Interviewer: The target is a HicB family antitoxin from a type II toxin-antitoxin system of Planctomycetia, with this sequence: MTDLPTTSKKDQPAFGCVVYVSRTESGRAQGRVANLDGVETEGASERDVLSTIVREVRARIAEHMEREEEVPWLDPPAEKGPGEVKRFLPLHL

The binder is a nanobody, and it starts as: QLQLVESGGGLVQAGGSMRLSCAASRNLEFFYAGWHRQAPGKQRELVAKILDDSTDYADSVKGRFTISRDNTKNTVYLQMNSLKVEDTAVYYCAALNAGGGKTYWGQGTQVTVSS

Co-folded model of the target and the binder:
Amino acid sequence: MTDLPTTSKKDQPAFGCVVYVSRTESGRAQGRVANLDGVETEGASERDVLSTIVREVRARIAEHMEREEEVPWLDPPAEKGPGEVKRFLPLHL
Amino acid sequence: QLQLVESGGGLVQAGGSMRLSCAASRNLEFFYAGWHRQAPGKQRELVAKILDDSTDYADSVKGRFTISRDNTKNTVYLQMNSLKVEDTAVYYCAALNAGGGKTYWGQGTQVTVSS
Repeated sequence: MTDLPTTSKKDQPAFGCVVYVSRTESGRAQGRVANLDGVETEGASERDVLSTIVREVRARIAEHMEREEEVPWLDPPAEKGPGEVKRFLPLHL
Repeated sequence: QLQLVESGGGLVQAGGSMRLSCAASRNLEFFYAGWHRQAPGKQRELVAKILDDSTDYADSVKGRFTISRDNTKNTVYLQMNSLKVEDTAVYYCAALNAGGGKTYWGQGTQVTVSS
């Protein structure tokens, strides 16, 4: 159970993934995770980008848990760049 | 590490207002932050939480309490209006990194609502 949510069992474990989304020069969507290194992608739409990021972050979290390792969340997270918009993505396993 | 220090508690008459502050030792932009309270003989309960611009409240305080934050001051606030005797409790500030991990707690500030 996380200490701050208003619900308990349905939300555990819960993670806050922070994603910066933007557009390439060609107009495609792109995104990178601010609080976990090495997760980034490009796609036809923001929805596609966020969907791919969610899958990859979930896989990374599962991999660390399988090895009984803590997820190496960045604190502080990467800084937001020009033209990027911040998205908070709650994840549940 | 993250240190949290509450202030603003005290004695107030029913129907009154009070503002609690929680000063953090570092920026809270990427933290869930919230207020919990514990009345004598009861379990600690979440009162309000905030992440980015998203807020949520316990039913018992909706419409009366407002959580806010000022990331430039590393401070989280709880504005409490139309206070009732049942709001009497020790109020705790809490913060949890958005990625997860340890929850940080303040020492608490007493709020006493008298009739």

Which part of the target are we looking at?

Designer: The site takes in target strand residues A14 to V18, Y20, K86 and F88 to P90, a largely hydrophobic set. Target loops add T6, T7, Q12, P13, N35, W73 and D75 to P77. Numbering is sequential along each chain, with no antibody scheme. Every structure and binding outcome here is predicted, and nothing has been measured. Each mutant is compared with the parent sequence, meaning the best design up to that point.

Interviewer: What happens with Y to S at position 32 in the binder's CDR1, together with G to L at position 99 in CDR3?

Designer: The pair is predicted to be deleterious. Neither the parent sequence nor the mutant has a reliable placement on the target, so contacts cannot explain the result, and neither substitution can be singled out.

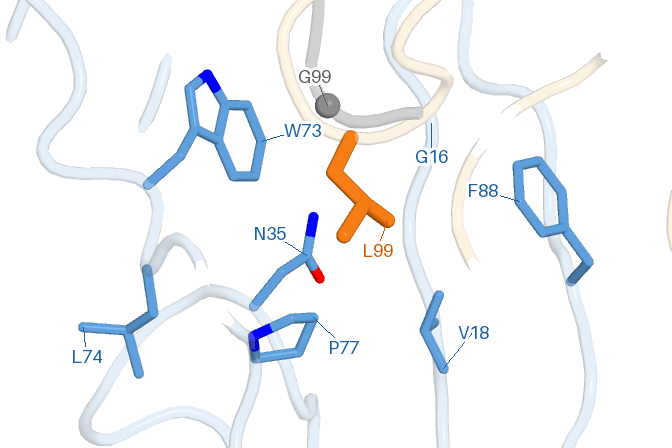
G to L at position 99, with the old residue in gray, the new one in orange and target residues, including G16, N35 and W73, in blue. Only one of the repeated predictions is pictured each time, with dashes for its possible hydrogen bonds; the text goes by what most predictions agree on, which may be fewer bonds.

Interviewer: And L to I at position 96, in CDR3?

Designer: That is predicted to be neutral, so leucine stays. The two side chains match in size and are both hydrophobic, but the binding geometry is too uncertain to say what either touches.

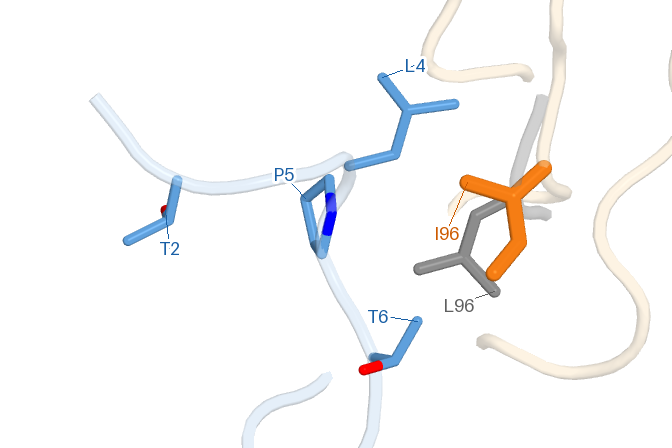
L to I at position 96, with target residues T2, L4, P5 and T6.

Interviewer: What about E to W at position 29, in CDR1?

Designer: Predicted affinity is lower, and glutamate is retained. A negative charge gives way to a large aromatic ring, though without a dependable model of the complex I cannot say which property matters.

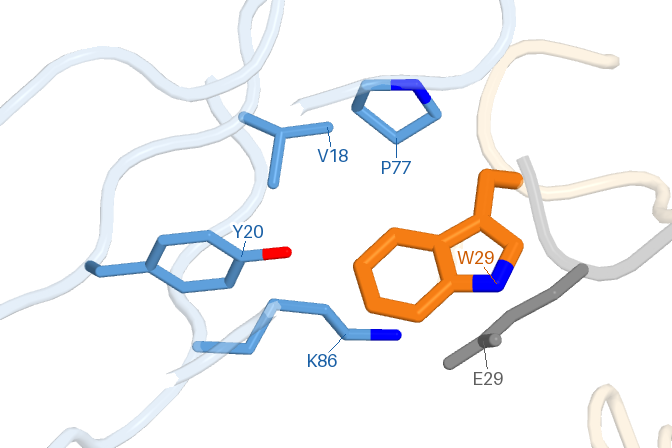
E to W at position 29, with target residues V18, Y20, P77 and K86.

Interviewer: In CDR2, how do L to G at position 51 and D to A at position 52 fare together?

Designer: They are predicted to be deleterious and are dropped. The mutant gives up both a hydrophobic side chain and a charge. How it sits on the target is unresolved, as is each substitution's share of the loss.

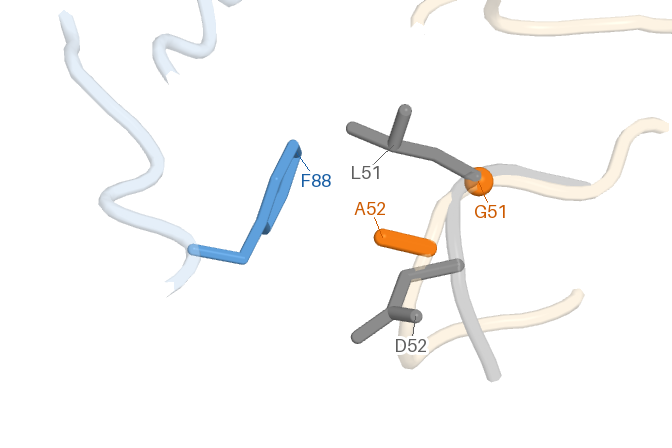
L to G at position 51 and D to A at position 52 near target F88, with the old binder laid onto the new pose.

Interviewer: Suppose F to V at position 30, in CDR1, is combined with G to F at position 99.

Designer: This mutant has lower predicted affinity, so the starting design remains the parent sequence. One loop loses an aromatic ring and another gains one, but there is no trustworthy interface from which to read a cause.

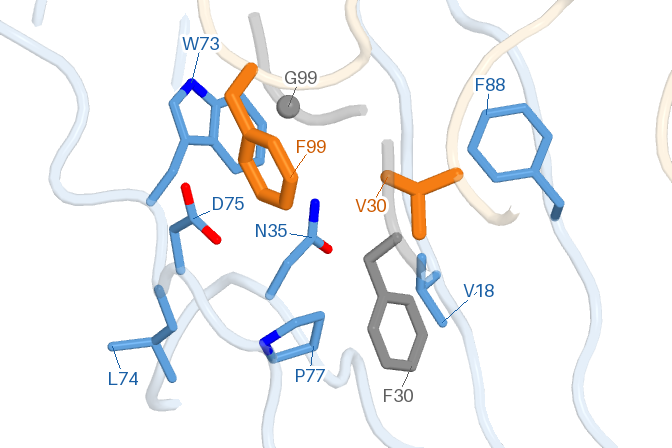
F to V at position 30 and G to F at position 99, with target residues including V18, W73, P77 and F88.

Interviewer: What does A to F at position 98, in CDR3, do?

Designer: It is predicted to be strongly beneficial, and this mutant becomes the parent sequence. With alanine the binder has no well-defined placement, whereas now it has one. Binder F98 makes a backbone-to-backbone hydrogen bond with target G16 and rests against target G16, C17, F88, L89 and P90. My inference is that the broad, flat ring covers a hydrophobic patch across these strands that a methyl group cannot span, and so anchors the loop.

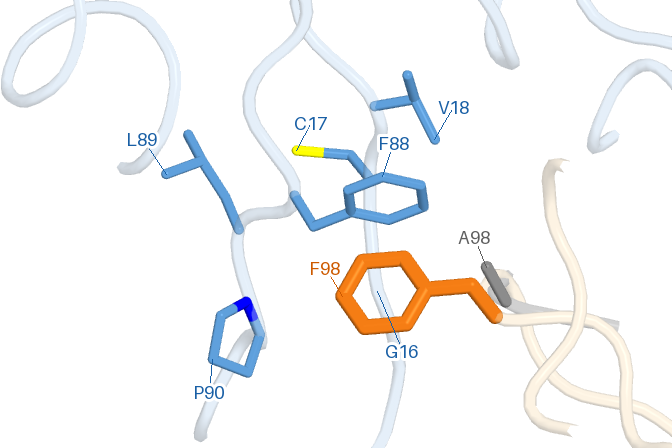
A to F at position 98, with target residues G16 to V18 and F88 to P90.

Interviewer: From there, what about F to P at position 98?

Designer: Predicted affinity is much lower, so phenylalanine stays. Proline keeps the hydrogen bond and packing with target G16 but loses C17, F88, L89 and P90. The binder also moves, separating its H36 from target L4 and breaking the hydrogen bond from its K49 to the backbone of target P5. The backbone link to G16 is apparently insufficient without the aromatic packing.

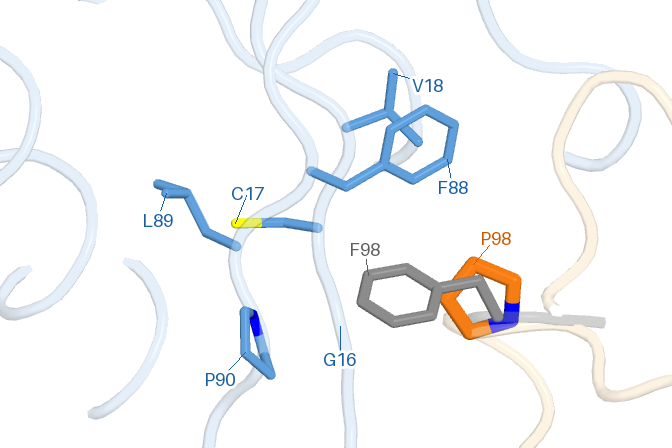
F to P at position 98, with target residues including G16, C17, F88 and P90.

Interviewer: And next door, G to M at position 99?

Designer: That substitution is predicted to be deleterious and is not kept. Glycine only grazes target F15, G16, N35 and W73, while methionine lies against N35 and P77. The binder shifts, and although its F98 gains contact with target V18, the hydrogen bonds from binder F98 to target G16 and from binder K49 to target P5 disappear. Glycine's small size or flexibility probably helps the loop sit close to the strand.

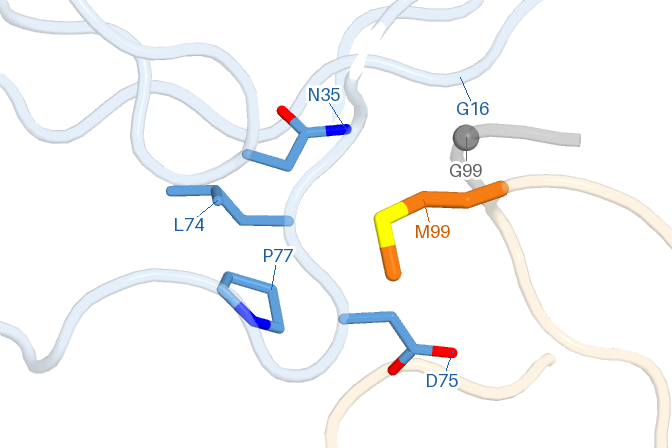
G to M at position 99, with target residues including G16, N35 and P77.

Interviewer: How about D to G at position 53, in CDR2?

Designer: Predicted affinity is essentially unchanged, and the parent sequence stands. Neither residue makes lasting contact with the target, which fits a position outside the interface.

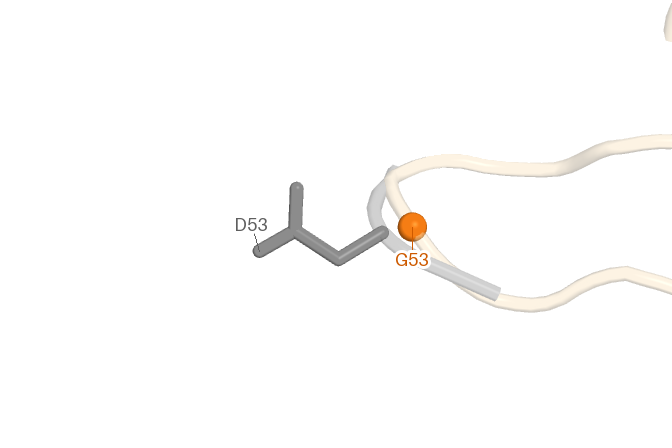
D to G at position 53, with no target residue close enough to be drawn.

Interviewer: What comes of G to S at position 100, in CDR3?

Designer: Predicted affinity is higher, and serine is carried forward. Glycine has no consistent partner, but serine settles against target W73. Nearby, binder F98 gains contact with target V18, and binder G99 forms a backbone-to-backbone hydrogen bond with target G16. Serine is less flexible than glycine, so it may steady the loop in a shape that suits the strand.

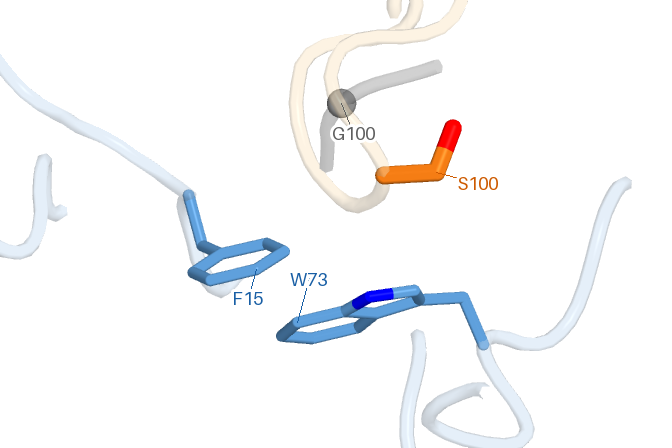
G to S at position 100, with target residues F15 and W73.

Interviewer: Take K to L at position 49, in CDR2, along with L to K at position 96.

Designer: Together they are predicted to be beneficial, and both enter the parent sequence. At position 49, lysine brushes target P5, T6 and T7, and leucine has similarly faint contact with Q12. At position 96, leucine's packing against target L4 is replaced by a hydrogen bond from lysine to the backbone of target P13. A long side chain with a donor at its tip is well suited to reaching a backbone carbonyl. That could explain the gain, but neither substitution is seen alone, so the credit belongs to the pair.

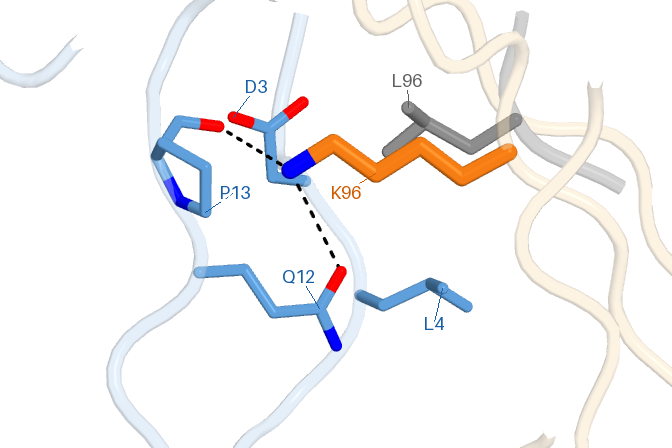
L to K at position 96, with target residues D3, L4, Q12 and P13.

Interviewer: What about D to W at position 52?

Designer: It is predicted to be strongly deleterious, so aspartate remains. Aspartate forms a salt bridge with target K86 and touches target F88, while tryptophan keeps only the F88 contact. The lost charge pairing and the added bulk may both contribute, and this mutant cannot separate them.

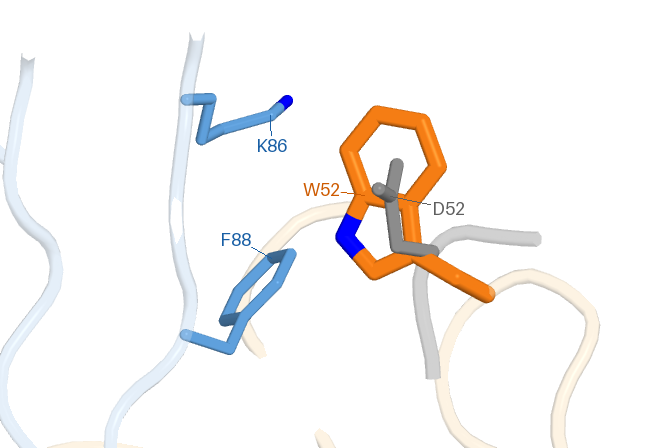
D to W at position 52, with target residues K86 and F88.

Interviewer: And G to Y at position 101, in CDR3?

Designer: Tyrosine gives lower predicted affinity and is set aside. Glycine just skims target A14, whereas the ring presses against P13, A14 and F15. However, the binder changes position, and its K96 loses the hydrogen bond to target P13. Making room for the ring seems to cost more than the new packing returns.

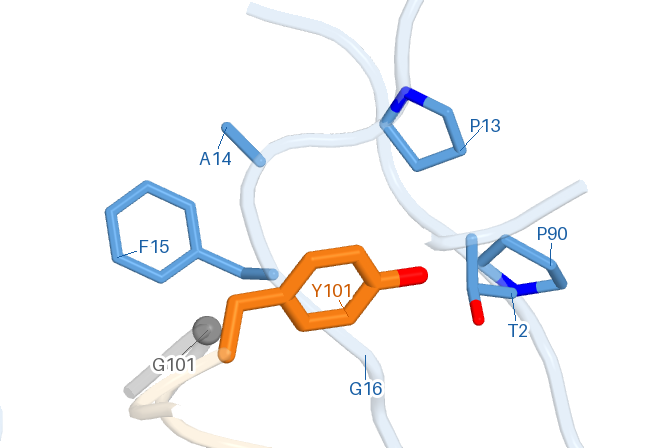
G to Y at position 101, with target residues including P13, A14 and F15.

Interviewer: How does F to S at position 98 compare with the parent sequence?

Designer: Its predicted affinity is far lower. Serine preserves the backbone hydrogen bond with target G16, but of the patch that phenylalanine covers, it packs only against F88. A small polar side chain presumably leaves that hydrophobic surface poorly covered.

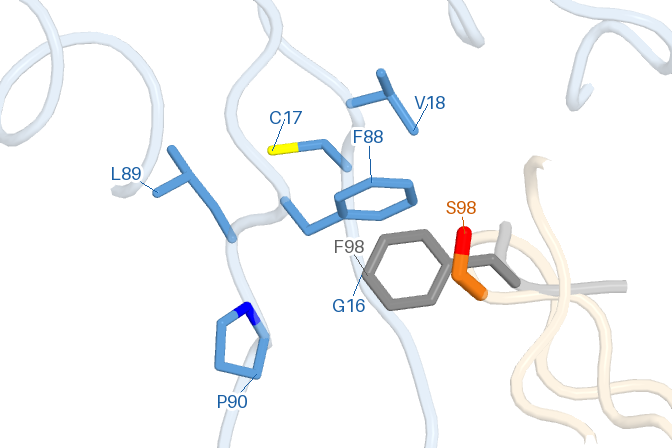
F to S at position 98, with target residues including G16, V18, F88 and P90.

Interviewer: What if it is F to M at position 98?

Designer: That too is predicted to be strongly deleterious, and phenylalanine is kept. Methionine holds the backbone hydrogen bond and contacts target G16 and F88, but loses C17, V18, L89 and P90. As the binder shifts, its F30 leaves target K86 and F88 for A34, and its K96 lets go of target P13. New contacts, binder E29 against target K86 and a hydrogen bond from the binder's G99 backbone to target W73, do not compensate. Taken with alanine, proline and serine, this suggests that the patch needs the ring's size and shape as well as its hydrophobicity.

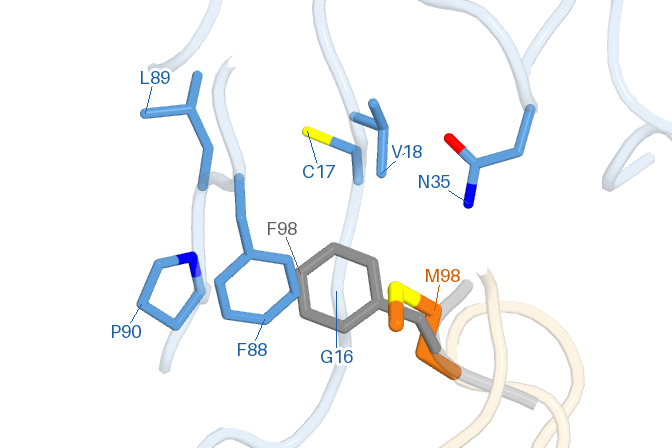
F to M at position 98, with target residues including G16, C17, V18 and F88.

Interviewer: What is the effect of S to Y at position 100?

Designer: Predicted affinity is sharply lower, so serine stays. Both residues contact target W73, but with tyrosine the binder is displaced. Its K96 loses the hydrogen bond to target P13, and its F98 loses both the hydrogen bond to target G16 and the contact with V18. Serine seems large enough to reach W73, unlike glycine, yet small enough to leave the loop in place.

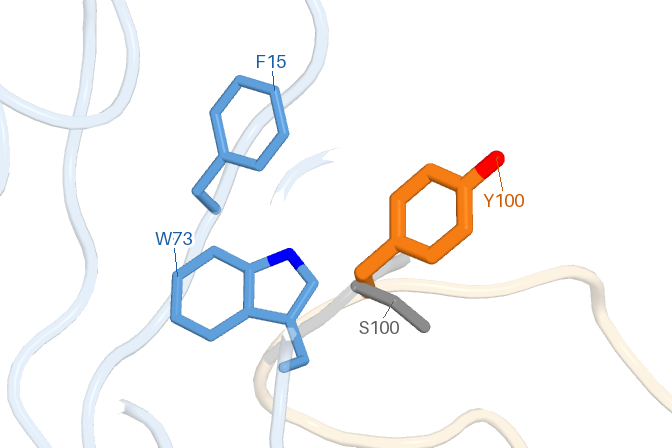
S to Y at position 100, with target residues F15 and W73.

Interviewer: And L to M at position 51?

Designer: The substitution is predicted to be neutral and is not adopted. Leucine lies against target F88, and methionine keeps that contact while reaching L4 and P5. Meanwhile, the salt bridge between binder D52 and target K86 is lost. The changes may offset each other, or that bridge may matter less than the tryptophan mutant at position 52 would suggest.

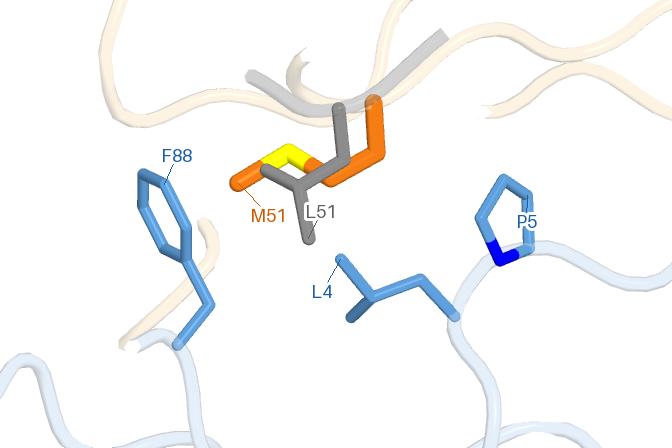
L to M at position 51, with target residues L4, P5 and F88.

Interviewer: Which design ranks highest overall?

Designer: The one carrying K to L at position 49, L to K at position 96, A to F at position 98 and G to S at position 100. Its predicted affinity is much higher than the starting design's, and its interface is modelled with confidence. Its sequence is: QLQLVESGGGLVQAGGSMRLSCAASRNLEFFYAGWHRQAPGKQRELVALILDDSTDYADSVKGRFTISRDNTKNTVYLQMNSLKVEDTAVYYCAAKNFGSGKTYWGQGTQVTVSS

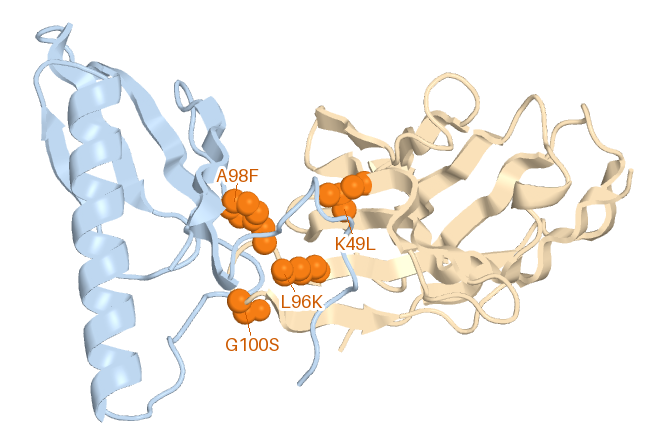
The whole final complex, with the target in pale blue, the binder in pale orange and the side chains that differ from the start as orange spheres.

Interviewer: So what does this target want from a binder?

Designer: Above all, the predictions favor phenylalanine at binder position 98, covering target G16 to V18 and F88 to P90. Beside it they favor small residues: G99, which joins F98 in backbone hydrogen bonding to target G16, then S100 against target W73, then G101. Binder K96, reaching the backbone of target P13, is favored in combination with L49.

Around that core, binder F30 lies against target V18, P77, K86 and F88, and binder L51 also meets F88, with methionine tolerated in its place. The binder's acidic E29 and D52 pair with target K86. The model also shows a salt bridge from binder R26 to target D75, and the binder's framework L46 against target T7, though no mutant tests either.

The predictions argue against small or non-aromatic residues at position 98, tryptophan in place of either acid facing K86, and bulky side chains at positions 99 to 101. Bulk there can add local contact, but it tends to move the binder and break hydrogen bonds to the target's backbone.